Reshaping a minibinder against a Sphingomonas LprI-like protein

The target is a Sphingomonas protein containing a lysozyme inhibitor LprI-like N-terminal domain, and the sequence here may be one domain of it. The site is mostly helical, bordered by loops and the C-terminal tail.

Target sequence: MSIIIATLLLTAADPCSGSTTRDVEQCLAVNLARADAVLNRYYTAAVARLTRDQELTALAKLRTSEREWIAYRDTECDAVYENWKGGTIRGAVSLSCRTALTKARTMAIWQNWLTYADTTPPILPKPQGER

Starting minibinder, 64 residues in three helices: DDDAALKALVKLAKQAAEKGDIKTAIRFLDFILGIMFLFSFDTPEAERQKAQLRELKEKYKKQQ

A model of the two together, with the target as the first chain:
């Protein structure tokens, strides 16, 4: 049992330490999934705040804005992908494009919906931009 | 994490340069710098990372 567990841990090594194009794309895909999860957390908090505050018109427009932003991100990063000629780095470019736009969106949601004009602490911490 | 993702991207740029494809390496470093501008340009760590990437880009430009 313990020897098999140690072997499985070695075979599940972090793709970010690997050097193949596949390893790099896996690393970037994991990073995108984390950025998506953070965005969903901040978006959900913004929806909850607007609901509690009875800001139903703003809430409806935020929901529409988020749907349109998702379509924008996908289209923009597809265009960036197509602009890179065939080769091994097109996937890394697309994943990085999506991650960067997702993090920028989280910051915008935080700034617009999760802060106060006075010294009241924000509802969630300012998103940290680690690449 | 984001630092690991950045290192992975730089690894691809270096691999392109090692294969002699300096033009792709430079273009990819510009891409990385561009996405860093979108969300990270105002911290001391981000500025240091951008400076390191600009230095690497200049090194490759001299190899063209």
């Amino acid at each position: 049992m313990s020897i098999i567990i140690a072997t499985l841990l070695l075979t599940a090594a972090d793709p970010c330490s690997g050097s193949t194009t596949r390893d790099v794309e896996q690393c970037l895909a994991v990073n995108l999934a984390r950025a998506d999860a953070v965005l969903n957390r901040y978006y959900t908090a913004a929806v909850a705040r607007l609901t509690r505050d009875q800001e139903l018109t703003a809430l409806a427009k935020l929901r529409t804005s988020e749907r349109e932003w998702i379509a924008y991100r996908d289209t923009e990063c597809d265009a960036v992908y197509e602009n890179w000629k065939g080769g091994t780095i097109r996937g890394a470019v697309s994943l990085s494009c999506r991650t960067a736009l997702t993090k920028a969106r989280t910051m915008a949601i935080w700034q617009n919906w999760l802060t106060y004009a006075d010294t009241t602490p924000p509802i969630l911490p300012k998103p940290q931009g680690e690449r | 994490d984001d630092d690991a993702a950045l290192k992975a991207l730089v690894k691809l740029a270096k691999q392109a340069a090692e294969k002699g494809d300096i033009k792709t390496a430079i273009r990819f470093l510009d891409f990385i710098l561009g996405i860093m501008f979108l969300f990270s340009f105002d911290t001391p760590e981000a500025e240091r990372q951008k400076a390191q990437l600009r230095e690497l880009k200049e090194k490759y430009k001299k190899q063209q």

All structures and binding effects here are computed, with nothing measured experimentally. Each round makes several swaps in the template, the best design so far, so explanations for individual swaps are inferences. Swapped residues belong to the binder, and their contact partners to the target.

Round 1 makes L9F, A13I and F39V. In helix 1, L9 rests on target L28 and S96, while A13 has no steady partner; F39, in helix 2, covers A100 and K103. Predicted affinity decreases. F9 shifts to target I89, A92 and V93, and V39 keeps only A100. Binder F28 loses V93, perhaps displaced by the new ring.

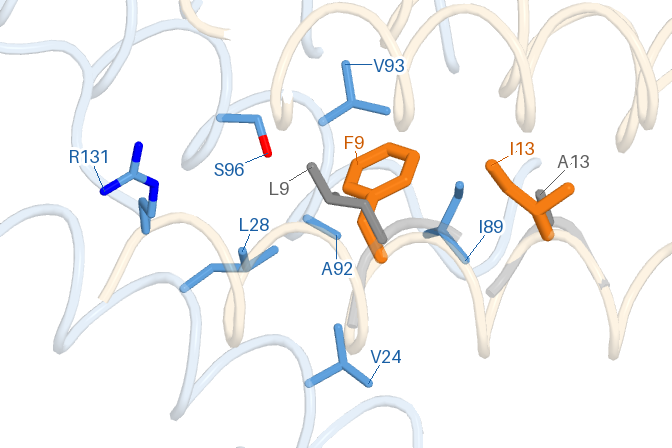
L9F and A13I near target L28, I89 and V93, with old side chains gray, new ones orange and target residues blue. Throughout, dashed lines are the polar contacts of just the one model drawn; the text counts only contacts that most of the models share.

Round 2 tries D3Q, L9W, F31N and F39Y. D3 grazes target R131, L9 and F39 sit as before, and F31 in helix 2 lies against W84, V93 and S96. Computed binding goes down sharply, and no reliable complex emerges. A small amide is probably a poor substitute for a ring on that hydrophobic patch.

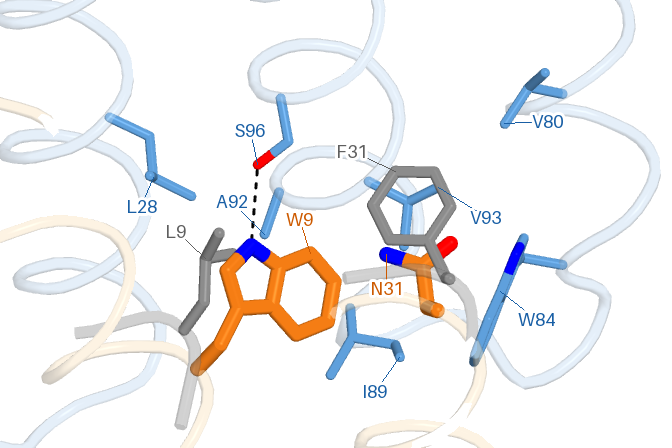
L9W and F31N beside target L28, W84 and V93.

Round 3 brings K11R, R27L and L38A. K11 hydrogen-bonds to the target's G18 backbone and touches S19, R27 bonds to the N83 backbone and lies on W84, and L38 skims A100 and L101. Predicted affinity is much lower. R11 bonds to the C16 and G18 backbones, but L27 retains only W84, so the lost N83 bond may matter.

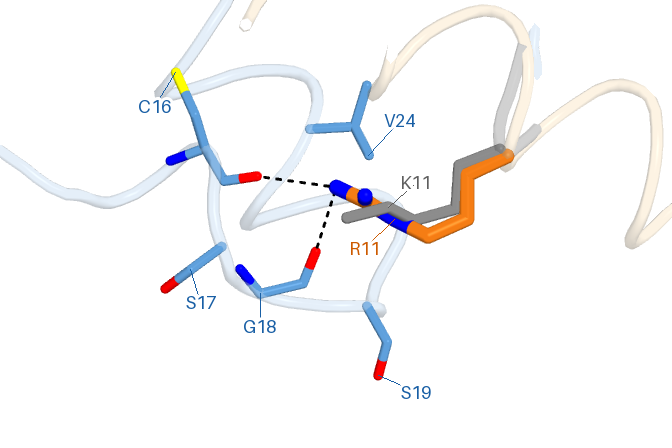
K11R with target C16, G18 and S19.

Round 4 combines D2A, D3M, A5N and F39D. D2 forms a salt bridge with target K103 and hydrogen bonds with N31 and the E130 backbone; A5 also touches N31. The set is expected to reduce affinity greatly. N5 bonds to target N31, but A2 only meets R131 and D39 hardly reaches A100. Losing both the charge pair and the packing around K103 is the likely cost.

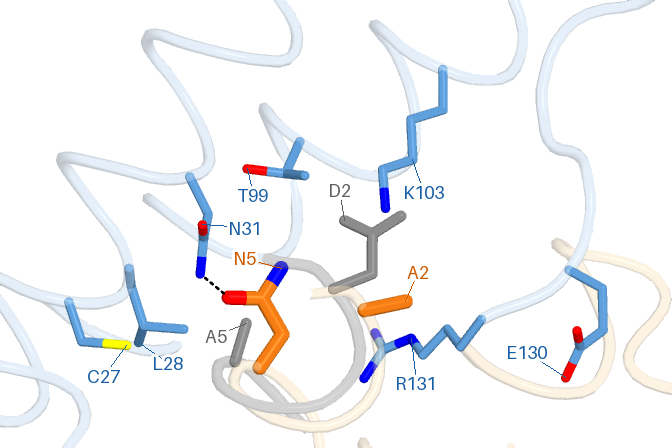
D2A and A5N near target N31, K103 and E130.

In round 5 the swaps are L6R, K11Q, L12I and R27K. L6 has no steady contact, L12 sits on target V24 and I89, and K11 and R27 make their backbone bonds. Predicted affinity decreases steeply. I12 and K27 keep the same partners, but Q11 loses G18 and binder D2 loses N31, which may loosen helix 1.

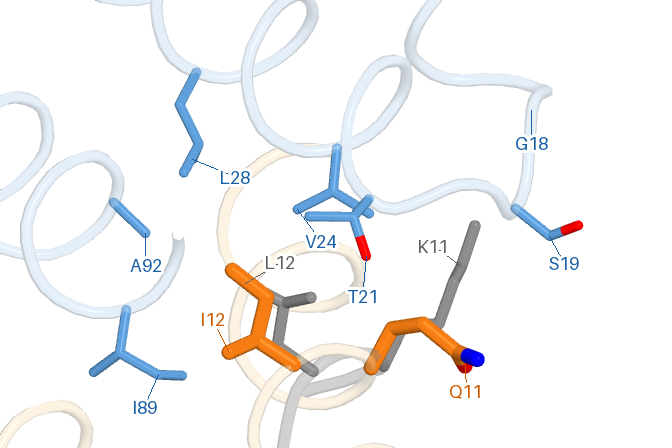
L12I and K11Q facing target G18, S19, V24 and I89.

Round 6 introduces D3Q, A5Q, L12F and F39Y, chiefly changing residues that touch target N31, V24, I89, A100 and K103. Computed binding drops far below the template's. Q5 bonds to N31 while binder D2 stops doing so, F12 adds T21 and A92, and Y39 leaves A100. The larger side chains may crowd the interface despite reaching more of it.

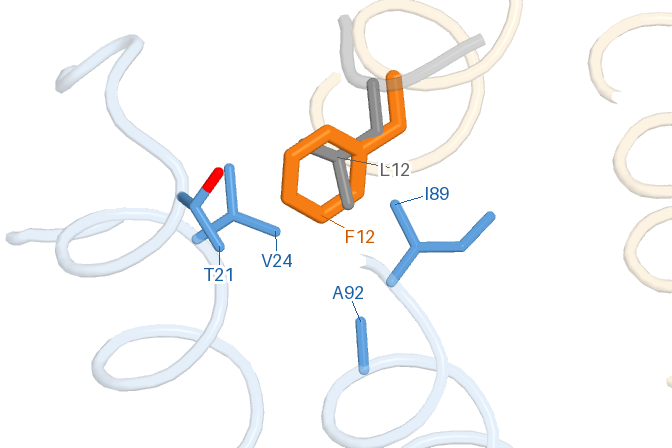
L12F among target T21, V24, I89 and A92.

Round 7 tests L6G, F31Y, I35M and F39L. L6 is free of the target, F31 lies on W84, V93 and S96, and I35 and F39 share A100. Predicted affinity is far lower. Y31 trades S96 for V80, M35 keeps A100, and L39 loses K103. Glycine may also destabilize helix 1.

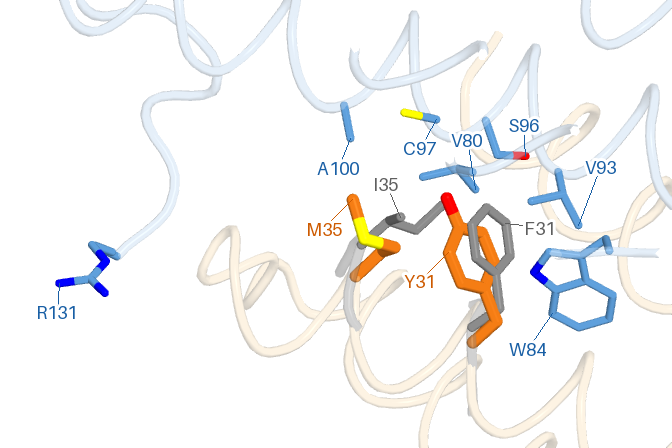
F31Y and I35M near target V80, W84, S96 and A100.

Round 8 makes A8M, R27K, I32E and L38Q. A8 touches target V24 and R27 holds N83 and W84, while I32 and L38 make little or no contact. Computed binding goes down. M8 adds C16 and C27, and E32 bonds to S96, but the bonds to target N83 and N31 disappear and binder F31 leaves S96. The helices may be shifting to accommodate the newcomers.

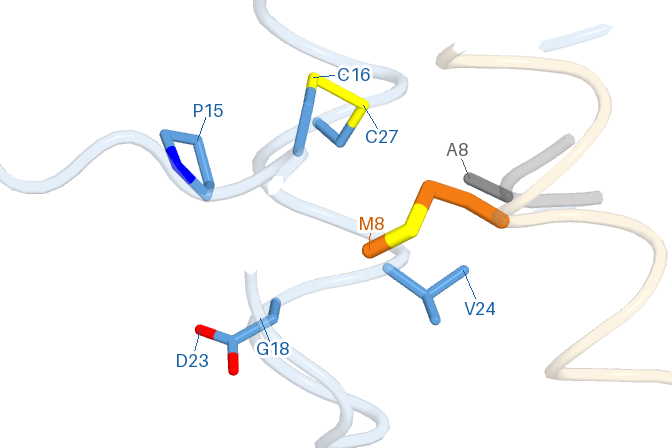
A8M against target C16, V24 and C27.

Round 9 applies L9R, R27H, F28Y and F39D. Binder F28 nestles against target W84, I89 and V93, and the other three have their starting partners. Predicted affinity decreases greatly, leaving no trustworthy placement. Putting charges at two hydrophobic contact positions is a plausible cause.

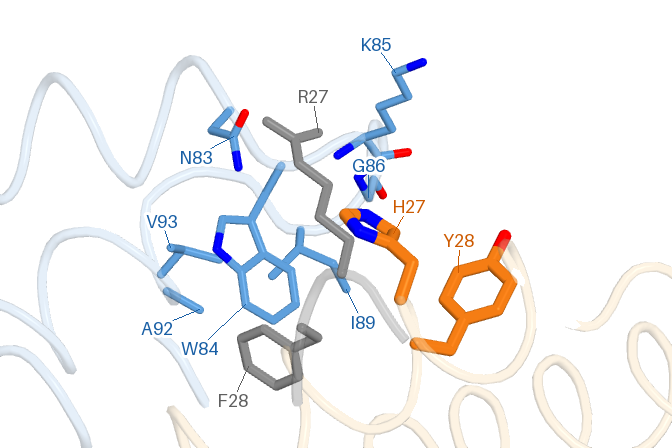
R27H and F28Y beside target N83, W84 and I89.

Round 10 tries K11I, I35V, F39V and E55K. K11 engages target G18 and S19, I35 touches A100, F39 spans A100 and K103, and E55 in helix 3 has no steady partner. Predicted affinity increases, and this becomes the template. I11 rests on S19 without the G18 bond, while V35, V39 and now binder L38 meet A100. Smaller side chains may seat helix 2 better, although F39V also appeared in round 1 and cannot be credited alone.

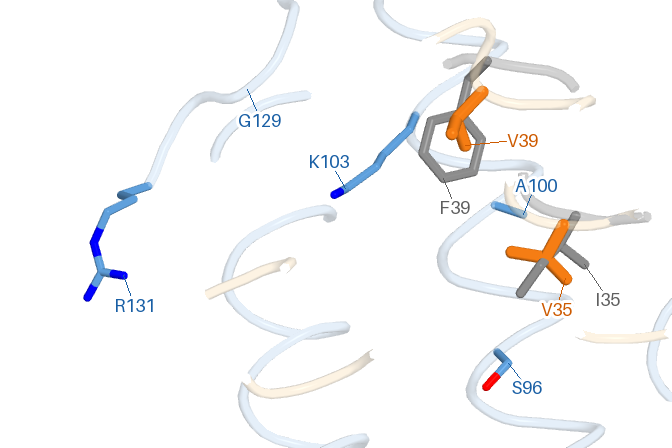
F39V and I35V near target S96, A100 and K103.

Round 11 brings D2E, L12N, L38N and D42N. Here D2 pairs with target K103, L12 touches V24, L38 touches A100, and loop residue D42 lacks a steady contact. Computed binding falls steeply, with no dependable pose. Replacing two contacting leucines with amides probably removes useful hydrophobic packing.

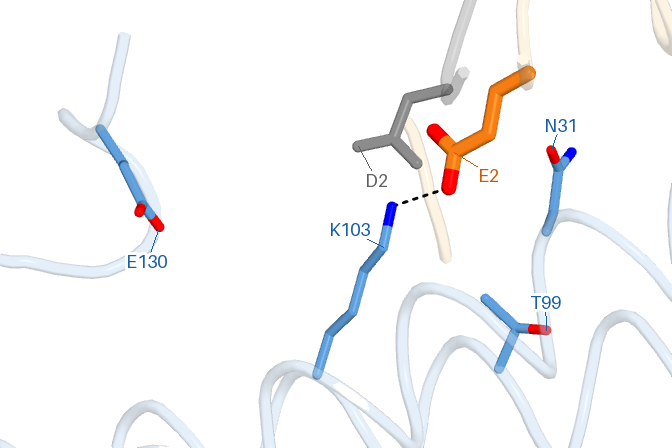
D2E with target N31, K103 and E130.

Round 12 combines A16L, M36V and F41A. Only loop residue F41 has a steady partner, target Q128. These swaps are expected to enhance affinity, and all enter the template. L16 reaches I89, A41 releases Q128, binder V35 leaves A100, and V39 moves from A100 to A104. Extra hydrophobic cover on I89 may outweigh the losses.

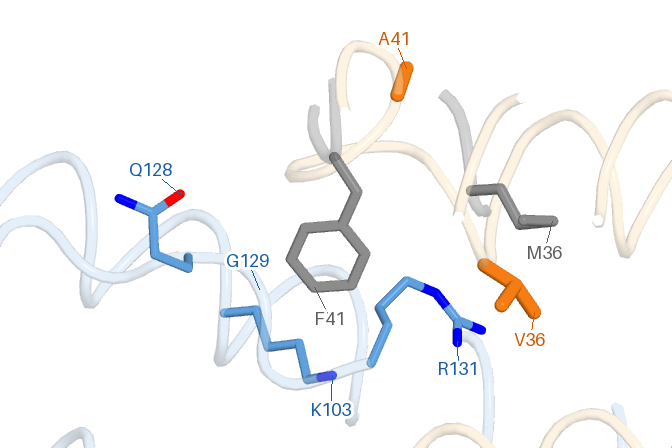
F41A and M36V near target Q128, G129 and R131.

In round 13 the swaps are L6T, R27S, V35E and Q49E. R27 holds target N83 and W84, V35 skims S96, C97 and A100, Q49 grazes R131, and L6 stands clear. Predicted affinity is much lower. S27 keeps W84 but loses the N83 bond, presumably being too short, and E35 puts a possibly unwelcome charge beside A100.

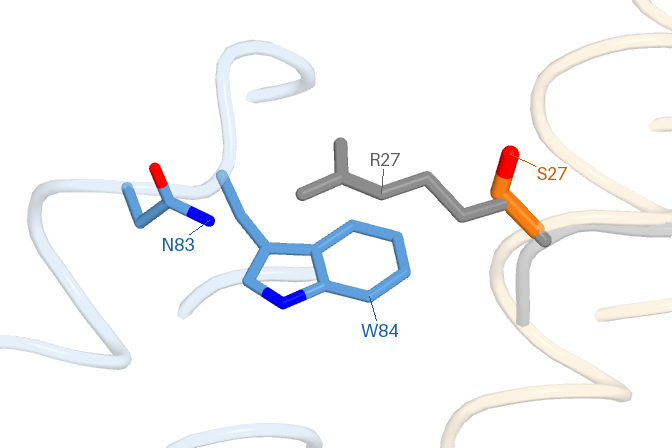
R27S beside target N83 and W84.

Round 14 makes A8K, L12Q and Q15M along helix 1. A8 and L12 share target V24, L12 also meets I89, and Q15 bonds to the S19 backbone. Computed binding goes down markedly. K8 bonds to the C16 and G18 backbones, but M15 loses its bond and binder I11 leaves S19. Q12 stays against V24 and I89, where burying an amide is probably costly.

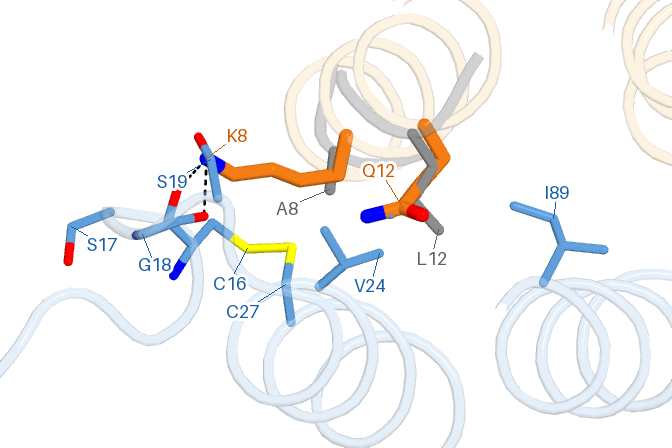
A8K and L12Q facing target C16, G18, V24 and I89.

Round 15 tests I11V, F28L and L38V. I11 touches target S19, F28 covers W84, I89 and V93, and L38 brushes A100 and A104. Predicted affinity decreases. V11 keeps S19, the binder's new L28 loses V93, and V38 has no steady contact. These modest changes do not clearly explain the result.

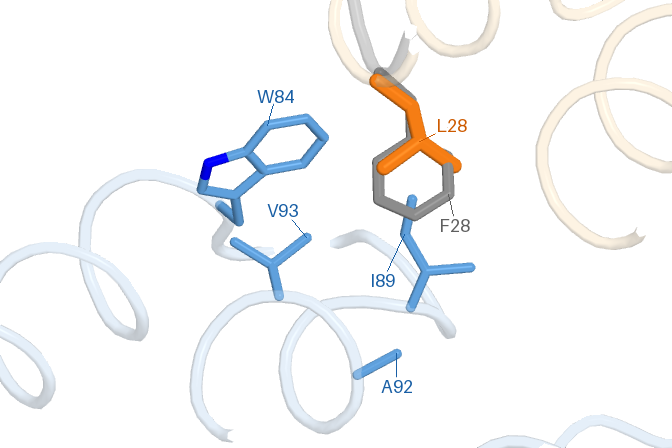
F28L among target W84, I89 and V93.

Round 16 introduces F28A, L38P, S40M and R48E. F28 and L38 sit as just described, loop residue S40 grazes target G129, and R48 in helix 3 has no steady partner. Computed binding goes up, and all four swaps join the template. A28 touches only W84, while binder L9 gains A92 and V39 returns from A104 to A100. Since leucine also gave up V93, shedding that contact is no explanation by itself. Alanine, perhaps with proline altering the end of helix 2, may let the binder settle differently.

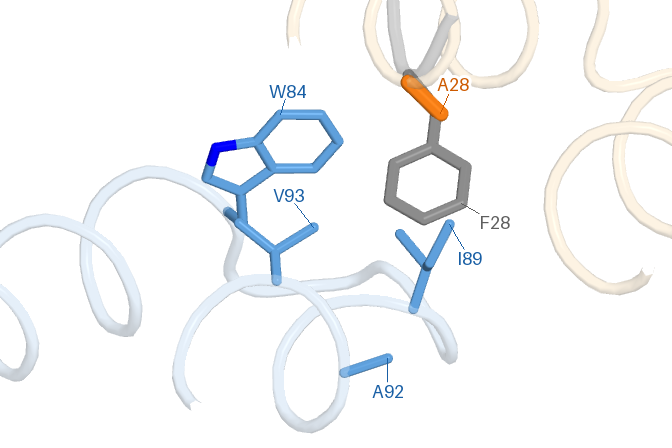
F28A near target W84, I89, A92 and V93.

Round 17 applies D1R, L9Y and V39T. D1 brushes target N31 and R34, L9 lies on L28 and A92, and V39 meets A100 and K103. A large decrease in affinity is predicted, and the binder cannot be placed with confidence. Tyrosine may be too bulky at position 9, as the earlier aromatics also suggest.

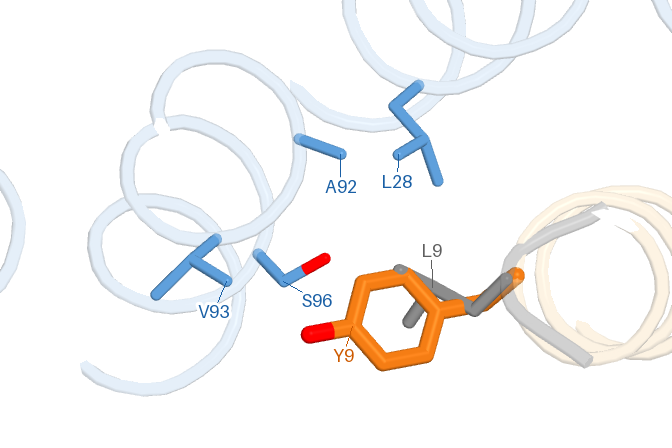
L9Y beside target L28, A92 and S96.

Round 18 tries L16Y, R27I, M40R and D42H. L16 touches target I89, R27 holds N83 and W84, and M40 and D42 skim the target's tail. Predicted affinity is far lower, with no convincing complex. The isoleucine side chain cannot bond to N83, and tyrosine may crowd I89.

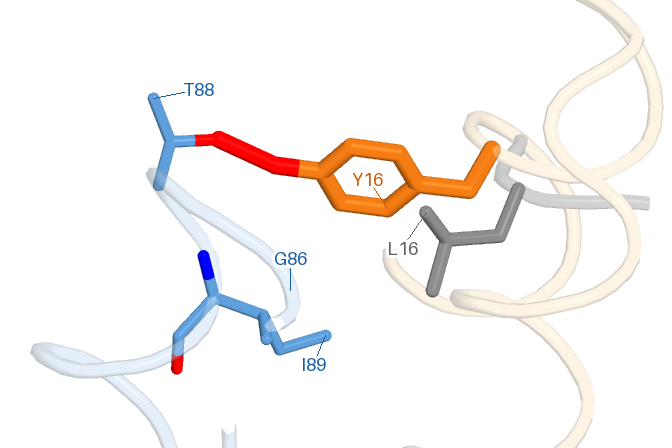
L16Y near target G86, T88 and I89.

The best design comes from round 16, with much higher predicted affinity than the start and a confidently modelled interface. It carries K11I, A16L, F28A, I35V, M36V, L38P, F39V, S40M, F41A, R48E and E55K.

Final sequence: DDDAALKALVILAKQLAEKGDIKTAIRALDFILGVVFPVMADTPEAEEQKAQLRKLKEKYKKQQ

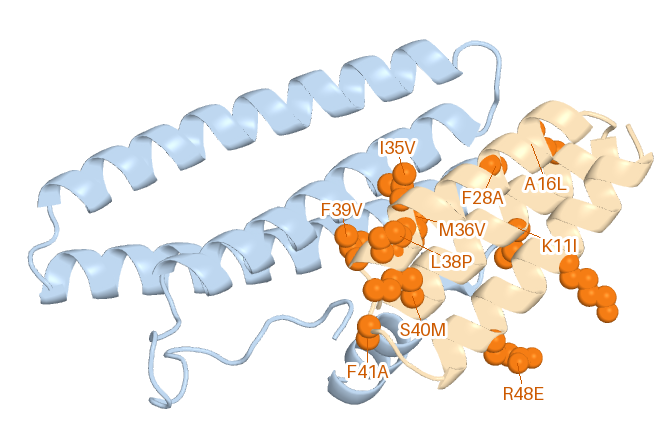
The whole final complex, with the target pale blue, the binder pale orange and side chains that differ from the start as orange spheres.

For this target, the predictions favor a largely aliphatic face on helix 1: alanines at 4, 5 and 8 against target C16, N31 and V24, isoleucine at 11 on S19, and leucines at 9, 12 and 16 across L28, A92, V24 and I89. On helix 2 they favor phenylalanine at 31 over W84, V93 and S96, with room for alanine at 28 and a compact valine at 39 against A100 and K103. The preferred polar anchors are binder D2 to target K103 and N31, Q15 to the S19 backbone, and R27 to the N83 backbone.

Although no swap is tested alone, the predictions disfavor designs with aromatics at binder positions 9 or 12, amides at 12 or 31, acids at 35 or 39, larger residues at 5 or 8, or any of those polar anchors replaced.